The surface covered by the binder lay across a strand and the neighbouring helices and loops of an archaeal nucleotidyltransferase domain-containing protein. The binder was a nanobody, numbered here sequentially along its chain. All structures and binding outcomes were computed, not measured.

Target sequence: MSRDKLHPPALEKFLHEVNKKYSERIDKVILFGSYARGDYTQESDIDLLVVWKGKLLEGWEDLENIAADILVEYGVVISLKIVSPEEYKAMIDLQMPFIQTLEREGVVFG

Starting nanobody: EVQLVESGGGVVQPGGSLRLSCVASRISPDIEYMAWYRQTPGNQRDWLATITNEQRAVYADSVKGRFTVSRDNAKNTVYLQMNSLRPEDTALYYCRDTEPFYWGQGTLVTVSS

Structure prediction before any mutation:
Amino acid sequence: MSRDKLHPPALEKFLHEVNKKYSERIDKVILFGSYARGDYTQESDIDLLVVWKGKLLEGWEDLENIAADILVEYGVVISLKIVSPEEYKAMIDLQMPFIQTLEREGVVFG
Amino acid sequence: EVQLVESGGGVVQPGGSLRLSCVASRISPDIEYMAWYRQTPGNQRDWLATITNEQRAVYADSVKGRFTVSRDNAKNTVYLQMNSLRPEDTALYYCRDTEPFYWGQGTLVTVSS
């Protein structure tokens, strides 16, 4: 349990389902926010950035369906930011404060 | 939490210009990042440009040199100036902040003779 403090059961289930169904369309998944810092509460969302190589509309629909199942089963909201690799690169090129925050505290999967 | 509304679409001839608007309908003026996307029928939704609240912008190669994004922070509005339009620019155009909520209805641009 303590070794998995940054990977609560809801997050673990989400990542398992996403990898099982869509692994070839995922460039990376980055956990950020209170769950990445370890200071989350029961009301906190699990914040994820997904760099998605497939069609963005399909990624949004497919990943939100998994997130909806997690909400039903675990009572936890997964808040998704879904971007293409080109857009992710643009965020880096712009040196957006969000990217700097991800670099300091984000937890990368994949 | 921010709600965004796109407008300014229409029908234009090849070589023409249009200016799209995206207005934040919430009272939160500190939207740090805004992005434009487009989707043609049967195709994926493509990222076009991102602009920061400090007016720095990056563009997808497909529109670089023809499209310019700008923003008026006092009005919580982001603009997409589209010049030298081509038939392949025909699409439903969307704006979004960096929050991964959902897509609006977009504004339709049709480039045809």

The starting design was the first running best. Its framework residues Y37, W47 and W103 rested on target L56, W60, E86, E87 and A90, while its CDR loops reached target K81, L94, M96 and F98. Every substitution below was made in the nanobody.

The first mutant combined Y33R, R56S, T98F and P100R. Y33 had packed on target M96 and F98, R56 had hydrogen-bonded to L94, T98 had made a backbone hydrogen bond to K81, and P100 had grazed W60 and K81. When binding was modelled, the result was a loss relative to the running best. No reliable pose emerged. Arginine may have suited the greasy patch poorly, but no single change could be blamed.

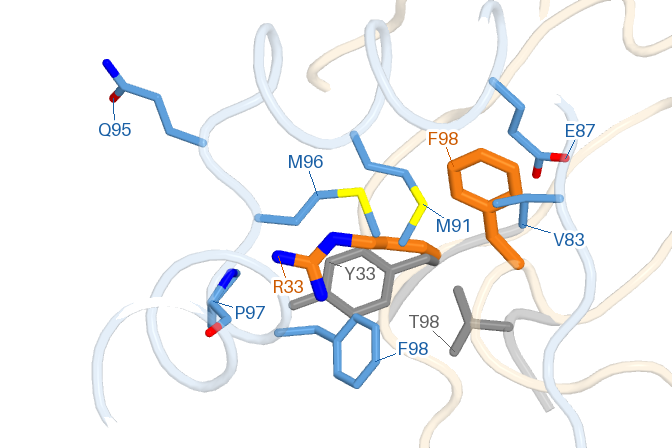
T98F and Y33R on the earlier pose near target M96 and F98, with old side chains gray, new ones orange and target residues blue. Throughout, dashed lines are the polar contacts of just the one model drawn; the text goes by what most predictions agree on, which may be fewer bonds.

Y102Q replaced a CDR3 tyrosine with no steady target contact. It left the predicted hold about as it was and was not kept. Glutamine found no partner either, suggesting that the position lay outside the interface.

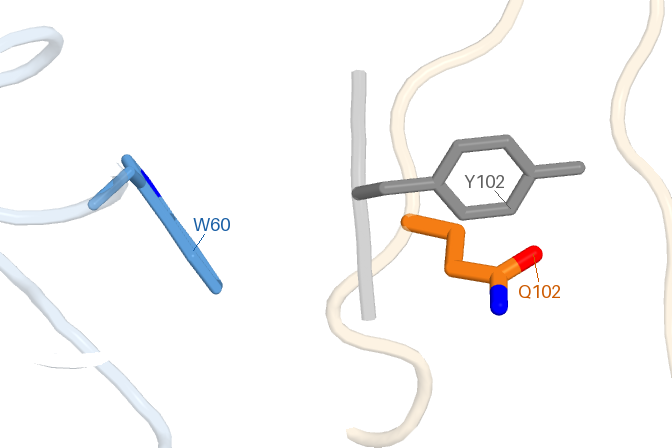
Y102Q near target W60.

T52G removed a CDR2 side chain that packed on target L94. Predicted binding seemed stronger, and this mutant became the running best. Glycine made no steady contact, but binder Y33 now reached target L94, R45 met L57, and R56 hydrogen-bonded to the D93 backbone. Removing the branched side chain may have let its neighbours settle closer.

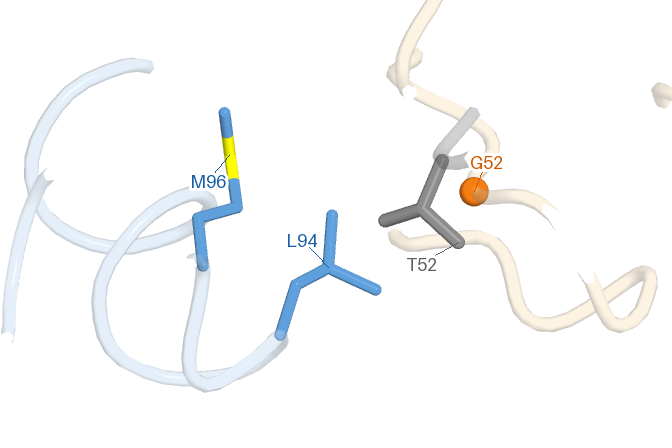
T52G beside target L94 and M96.

Y33I, A35K, A57L and V58A came together. Y33 had covered target L94, M96 and P97, V58 had packed on A90 and L94, and the two alanines had brushed E87 and L94, respectively. The computed result was a large loss, with no dependable pose. Shrinking two packing residues while enlarging two small ones plausibly spoiled the fit.

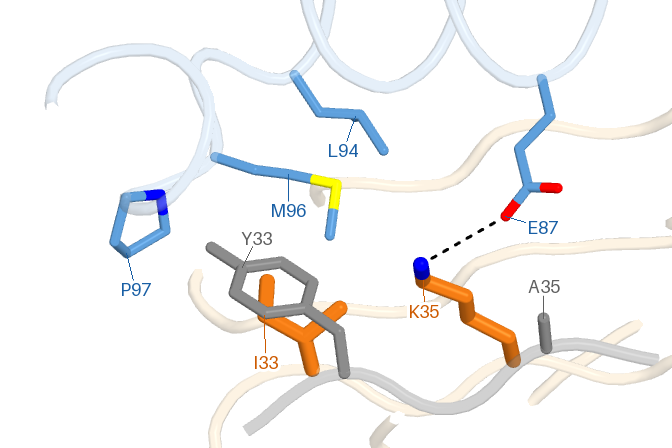
Y33I and A35K with target E87, L94, M96 and P97.

R96L exchanged a CDR3 arginine that, in the current pose, only grazed target E87. The modelled hold stayed much the same, and arginine was retained. Leucine made no steady contact, so little had apparently been surrendered or gained.

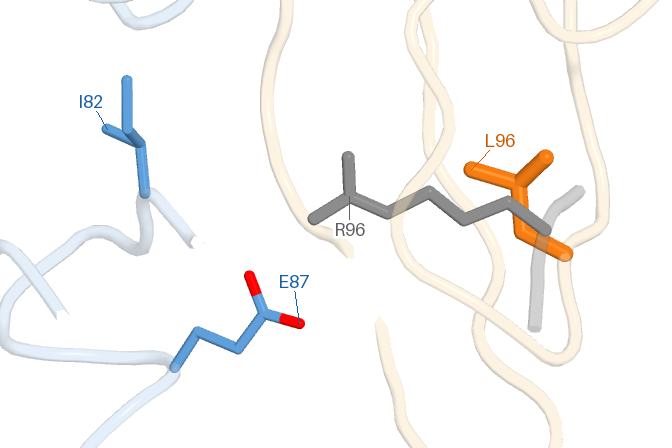
R96L near target I82 and E87.

The next mutant carried R56W, T98R, E99R and P100A. R56 had engaged target D93 and L94, T98 had packed on M96, E99 had skimmed K81, and P100 had lacked a steady partner. Predicted binding seemed far weaker, and the pose was uncertain. Two arginines near target K81 could have caused repulsion, though their effect was not isolated.

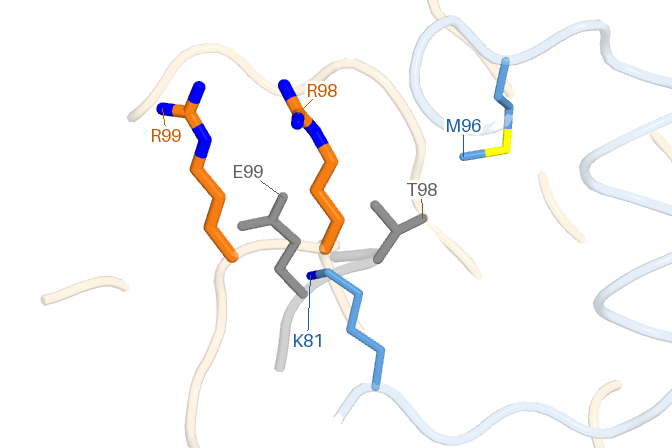
T98R and E99R on the earlier pose near target K81 and M96.

E32R, Y33G, A57M and F101Y altered Y33, which packed on target L94, M96 and P97, and three residues lightly touching P97, L94 and W60, respectively. Modelling returned a large loss and no trustworthy placement. Deleting the ring at binder position 33 was one plausible cause, since it had shielded nonpolar surface.

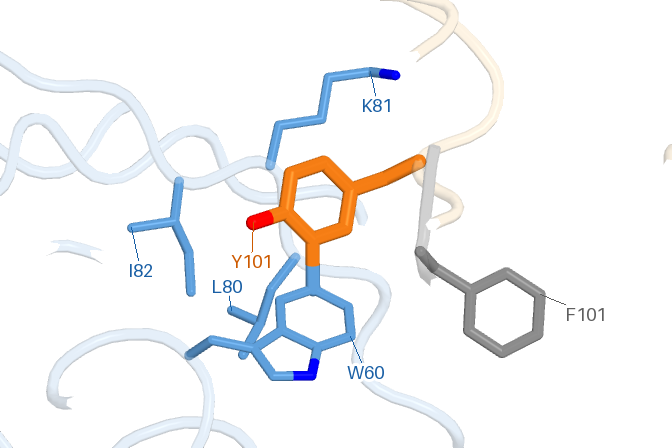
F101Y with target W60, L80, K81 and I82.

Y33F, R56S, T98P and F101Q followed. Y33 had lain on target L94, M96 and P97, R56 on D93 and L94, and T98 on M96, while F101 had just reached W60. The predicted hold became tighter, and all four were carried forward. In a shifted pose, binder F33 packed on target V83, E87, M91 and M96, while S56 and P98 made only glancing contacts. Binder Q101 packed on target W60 and I82 and hydrogen-bonded to the I82 backbone. A purely nonpolar ring and an amide suited to the strand's backbone may both have helped, but the credit belonged to the set.

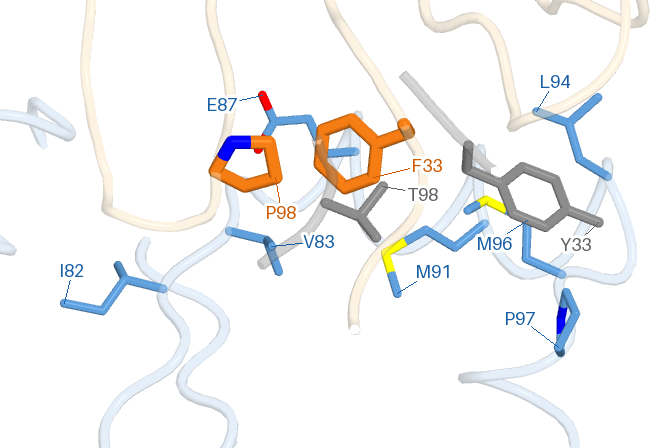
Y33F and T98P near target V83, E87, M91 and M96.

E32S, F33D and Q101N changed the light touch of E32 on target M96, the ring against V83, E87, M91 and M96, and the amide bonded to I82. Modelled binding seemed much weaker. The pose moved, binder D33 scarcely met the target, and N101 kept W60 but lost the I82 bond. A carboxylate was probably a poor cover for methionines, and asparagine perhaps too short.

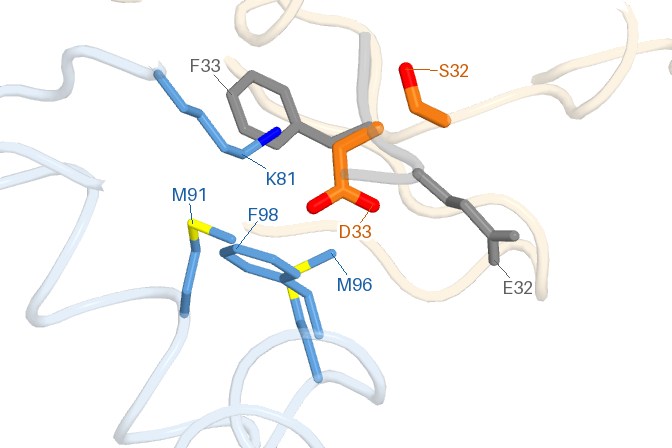
F33D and E32S near target K81, M91, M96 and F98, with the old binder laid onto the new pose.

E99L replaced a CDR3 glutamate that formed a salt bridge with target K81. The predicted result was parity, and the running best stood. Leucine made a backbone hydrogen bond to target K81 and packed on M91 and F98. Binder E32 gained target P97 and F98, while F33 traded V83 and E87 for L94. The new contacts apparently just balanced those given up.

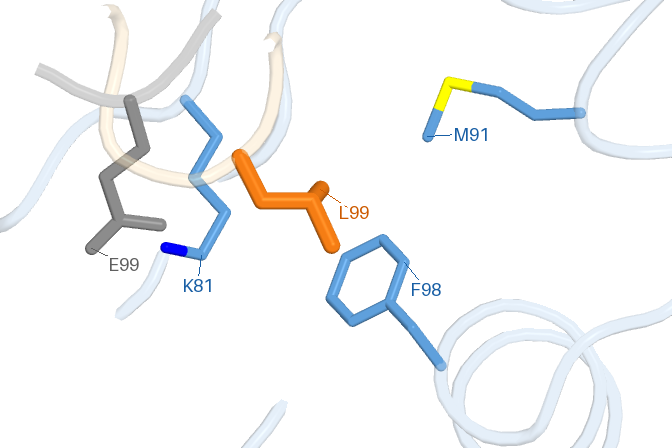
E99L with target K81, M91 and F98.

D30S, E32Y, F33Y and S56R were applied together. D30 had no steady partner, E32 and S56 had grazed target M96 and L94, and F33 had packed on V83, E87, M91 and M96. The computed hold became looser. Binder R56 hydrogen-bonded to the backbone of target D93 and L94, but Y33 kept only M91 and M96. The added hydroxyl may have fitted this pose poorly, although it was not tested alone.

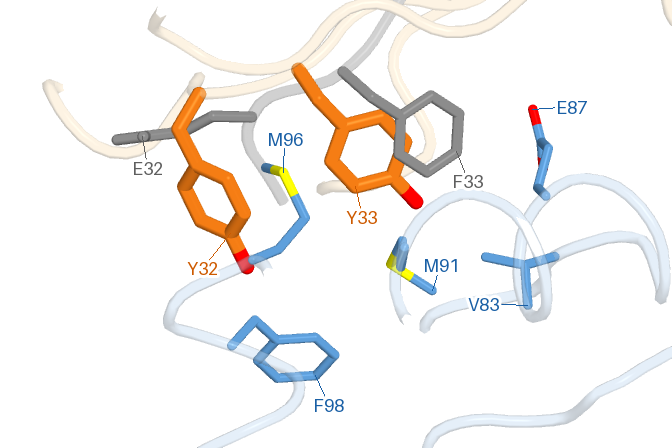
F33Y and E32Y near target V83, E87, M91, M96 and F98.

In the mutant with T50I, V58M and R96Y, the old T50 and V58 had rested on target A90, with V58 also on L94. R96 by now packed on target L56, bonded to the I82 backbone and formed a salt bridge with E87. Predicted binding seemed far weaker, with no credible pose. Crowding against the helix and loss of the charge pair were both possible reasons.

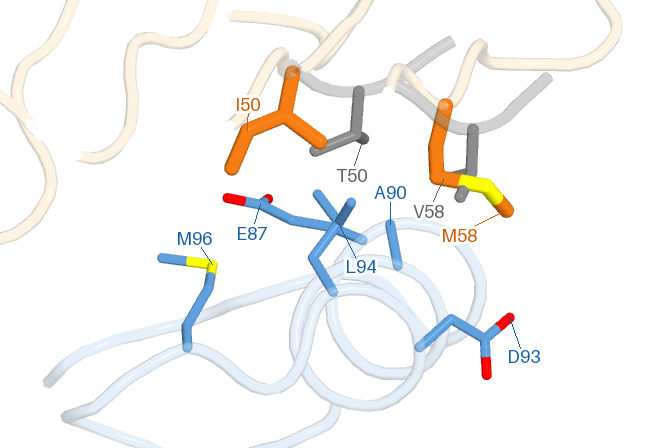
V58M and T50I near target E87, A90 and L94.

P29Q, E99L and P100G were then combined. P29 had no steady contact, E99 had paired with target K81, and P100 had brushed W60. Modelling gave a large gain, making this the running best. Binder L99 bonded to target K81 through its backbone and packed on K81, M91 and F98, while Q29 and G100 had no steady partners. E99L alone had given similar contacts without a gain, so one or both proline replacements evidently mattered. Glycine may have relaxed CDR3 beside the leucine, but the contacts did not establish this.

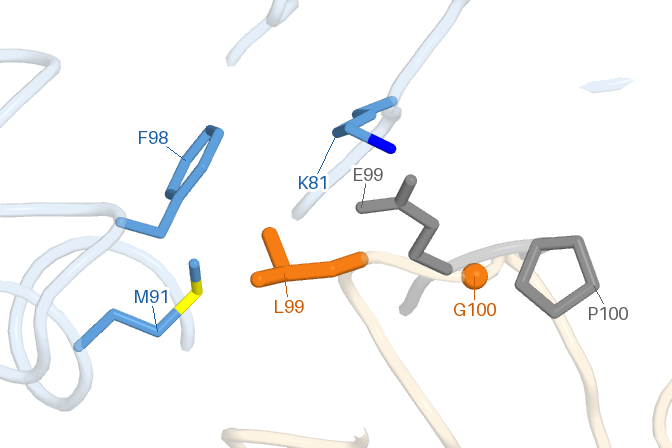
E99L and P100G near target K81, M91 and F98, with the old binder laid onto the new pose.

G52N added a side chain where glycine lightly touched target L94 and M96. It left the predicted hold essentially unchanged, and glycine stayed. Asparagine packed on both and hydrogen-bonded to the L94 backbone, but binder N53 lost target M96. The position thus tolerated more than glycine, though extra contacts brought no evident benefit.

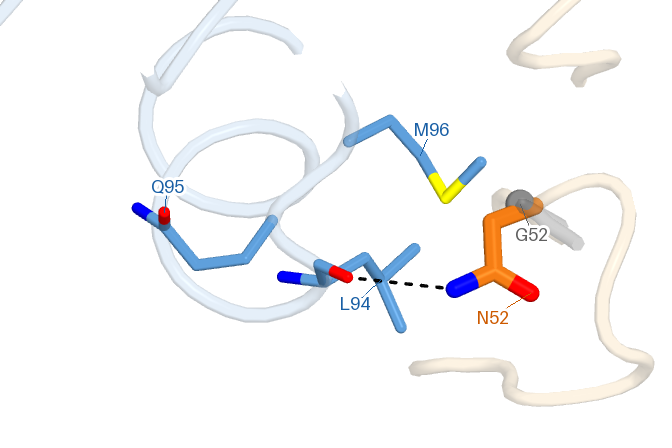
G52N with target L94, Q95 and M96.

Q101F replaced the glutamine that packed on target K81 and I82 and bonded to the I82 backbone. Computed binding seemed far weaker. Phenylalanine packed only on target W60. This lone substitution suggested that the strand needed a hydrogen-bonding partner, which a ring could not supply.

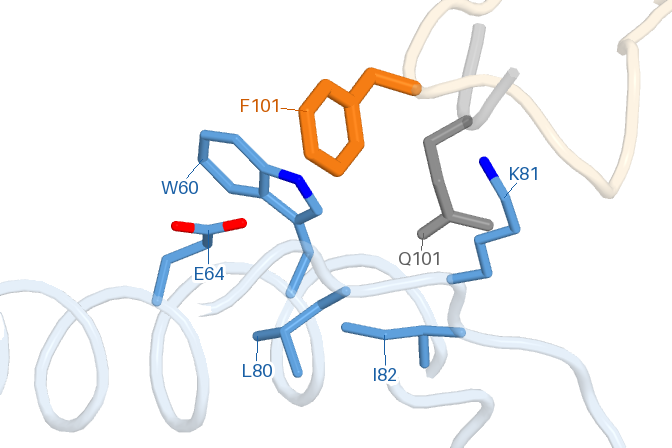
Q101F near target W60, K81 and I82.

R96N shortened the arginine that bonded to the target I82 backbone and formed a salt bridge with E87. The predicted result was a loss. Asparagine hardly reached E87, and although binder T50 gained a hydrogen bond there, P98 and W103 lost packing. Arginine had been dispensable when it only grazed E87, but its length and charge appeared to count once it engaged both partners.

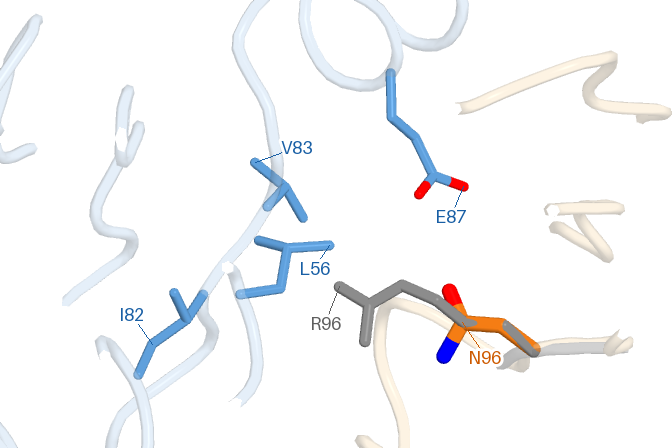
R96N with target L56, I82, V83 and E87.

The best design overall carried P29Q, Y33F, T52G, R56S, T98P, E99L, P100G and F101Q. It was predicted to bind far better than the start, with a confidently modelled interface.

Final nanobody: EVQLVESGGGVVQPGGSLRLSCVASRISQDIEFMAWYRQTPGNQRDWLATIGNEQSAVYADSVKGRFTVSRDNAKNTVYLQMNSLRPEDTALYYCRDPLGQYWGQGTLVTVSS

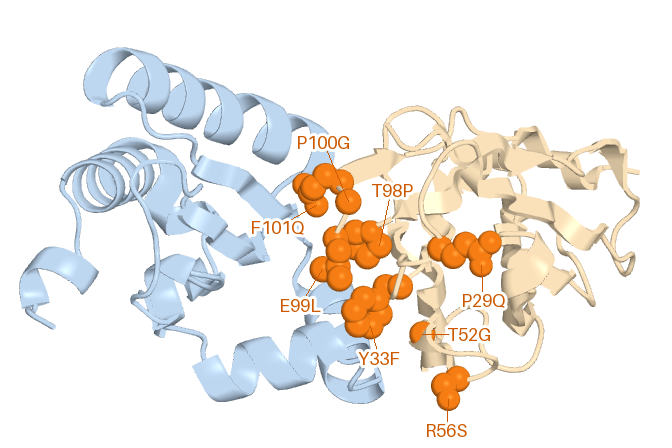
The final complex, with the target pale blue, the binder pale orange and side chains differing from the start as orange spheres.

The predictions favored nonpolar cover for target M91, L94, M96 and F98, supplied by phenylalanine at binder position 33 and leucine at 99, the latter paying off only alongside Q29 and G100. They also favored long polar side chains at the target strand: binder Q101 bonded to the I82 backbone, and R96 linked I82 to E87. Binder position 52 did well with glycine or asparagine, and framework Y37, W47 and W103 remained against the helices. The choices to avoid were phenylalanine at 101 and asparagine at 96 in the final pose. On the weaker evidence of combined substitutions, so were charged or small residues at 33, added arginines near target K81, and bulkier side chains at binder positions 50 and 58.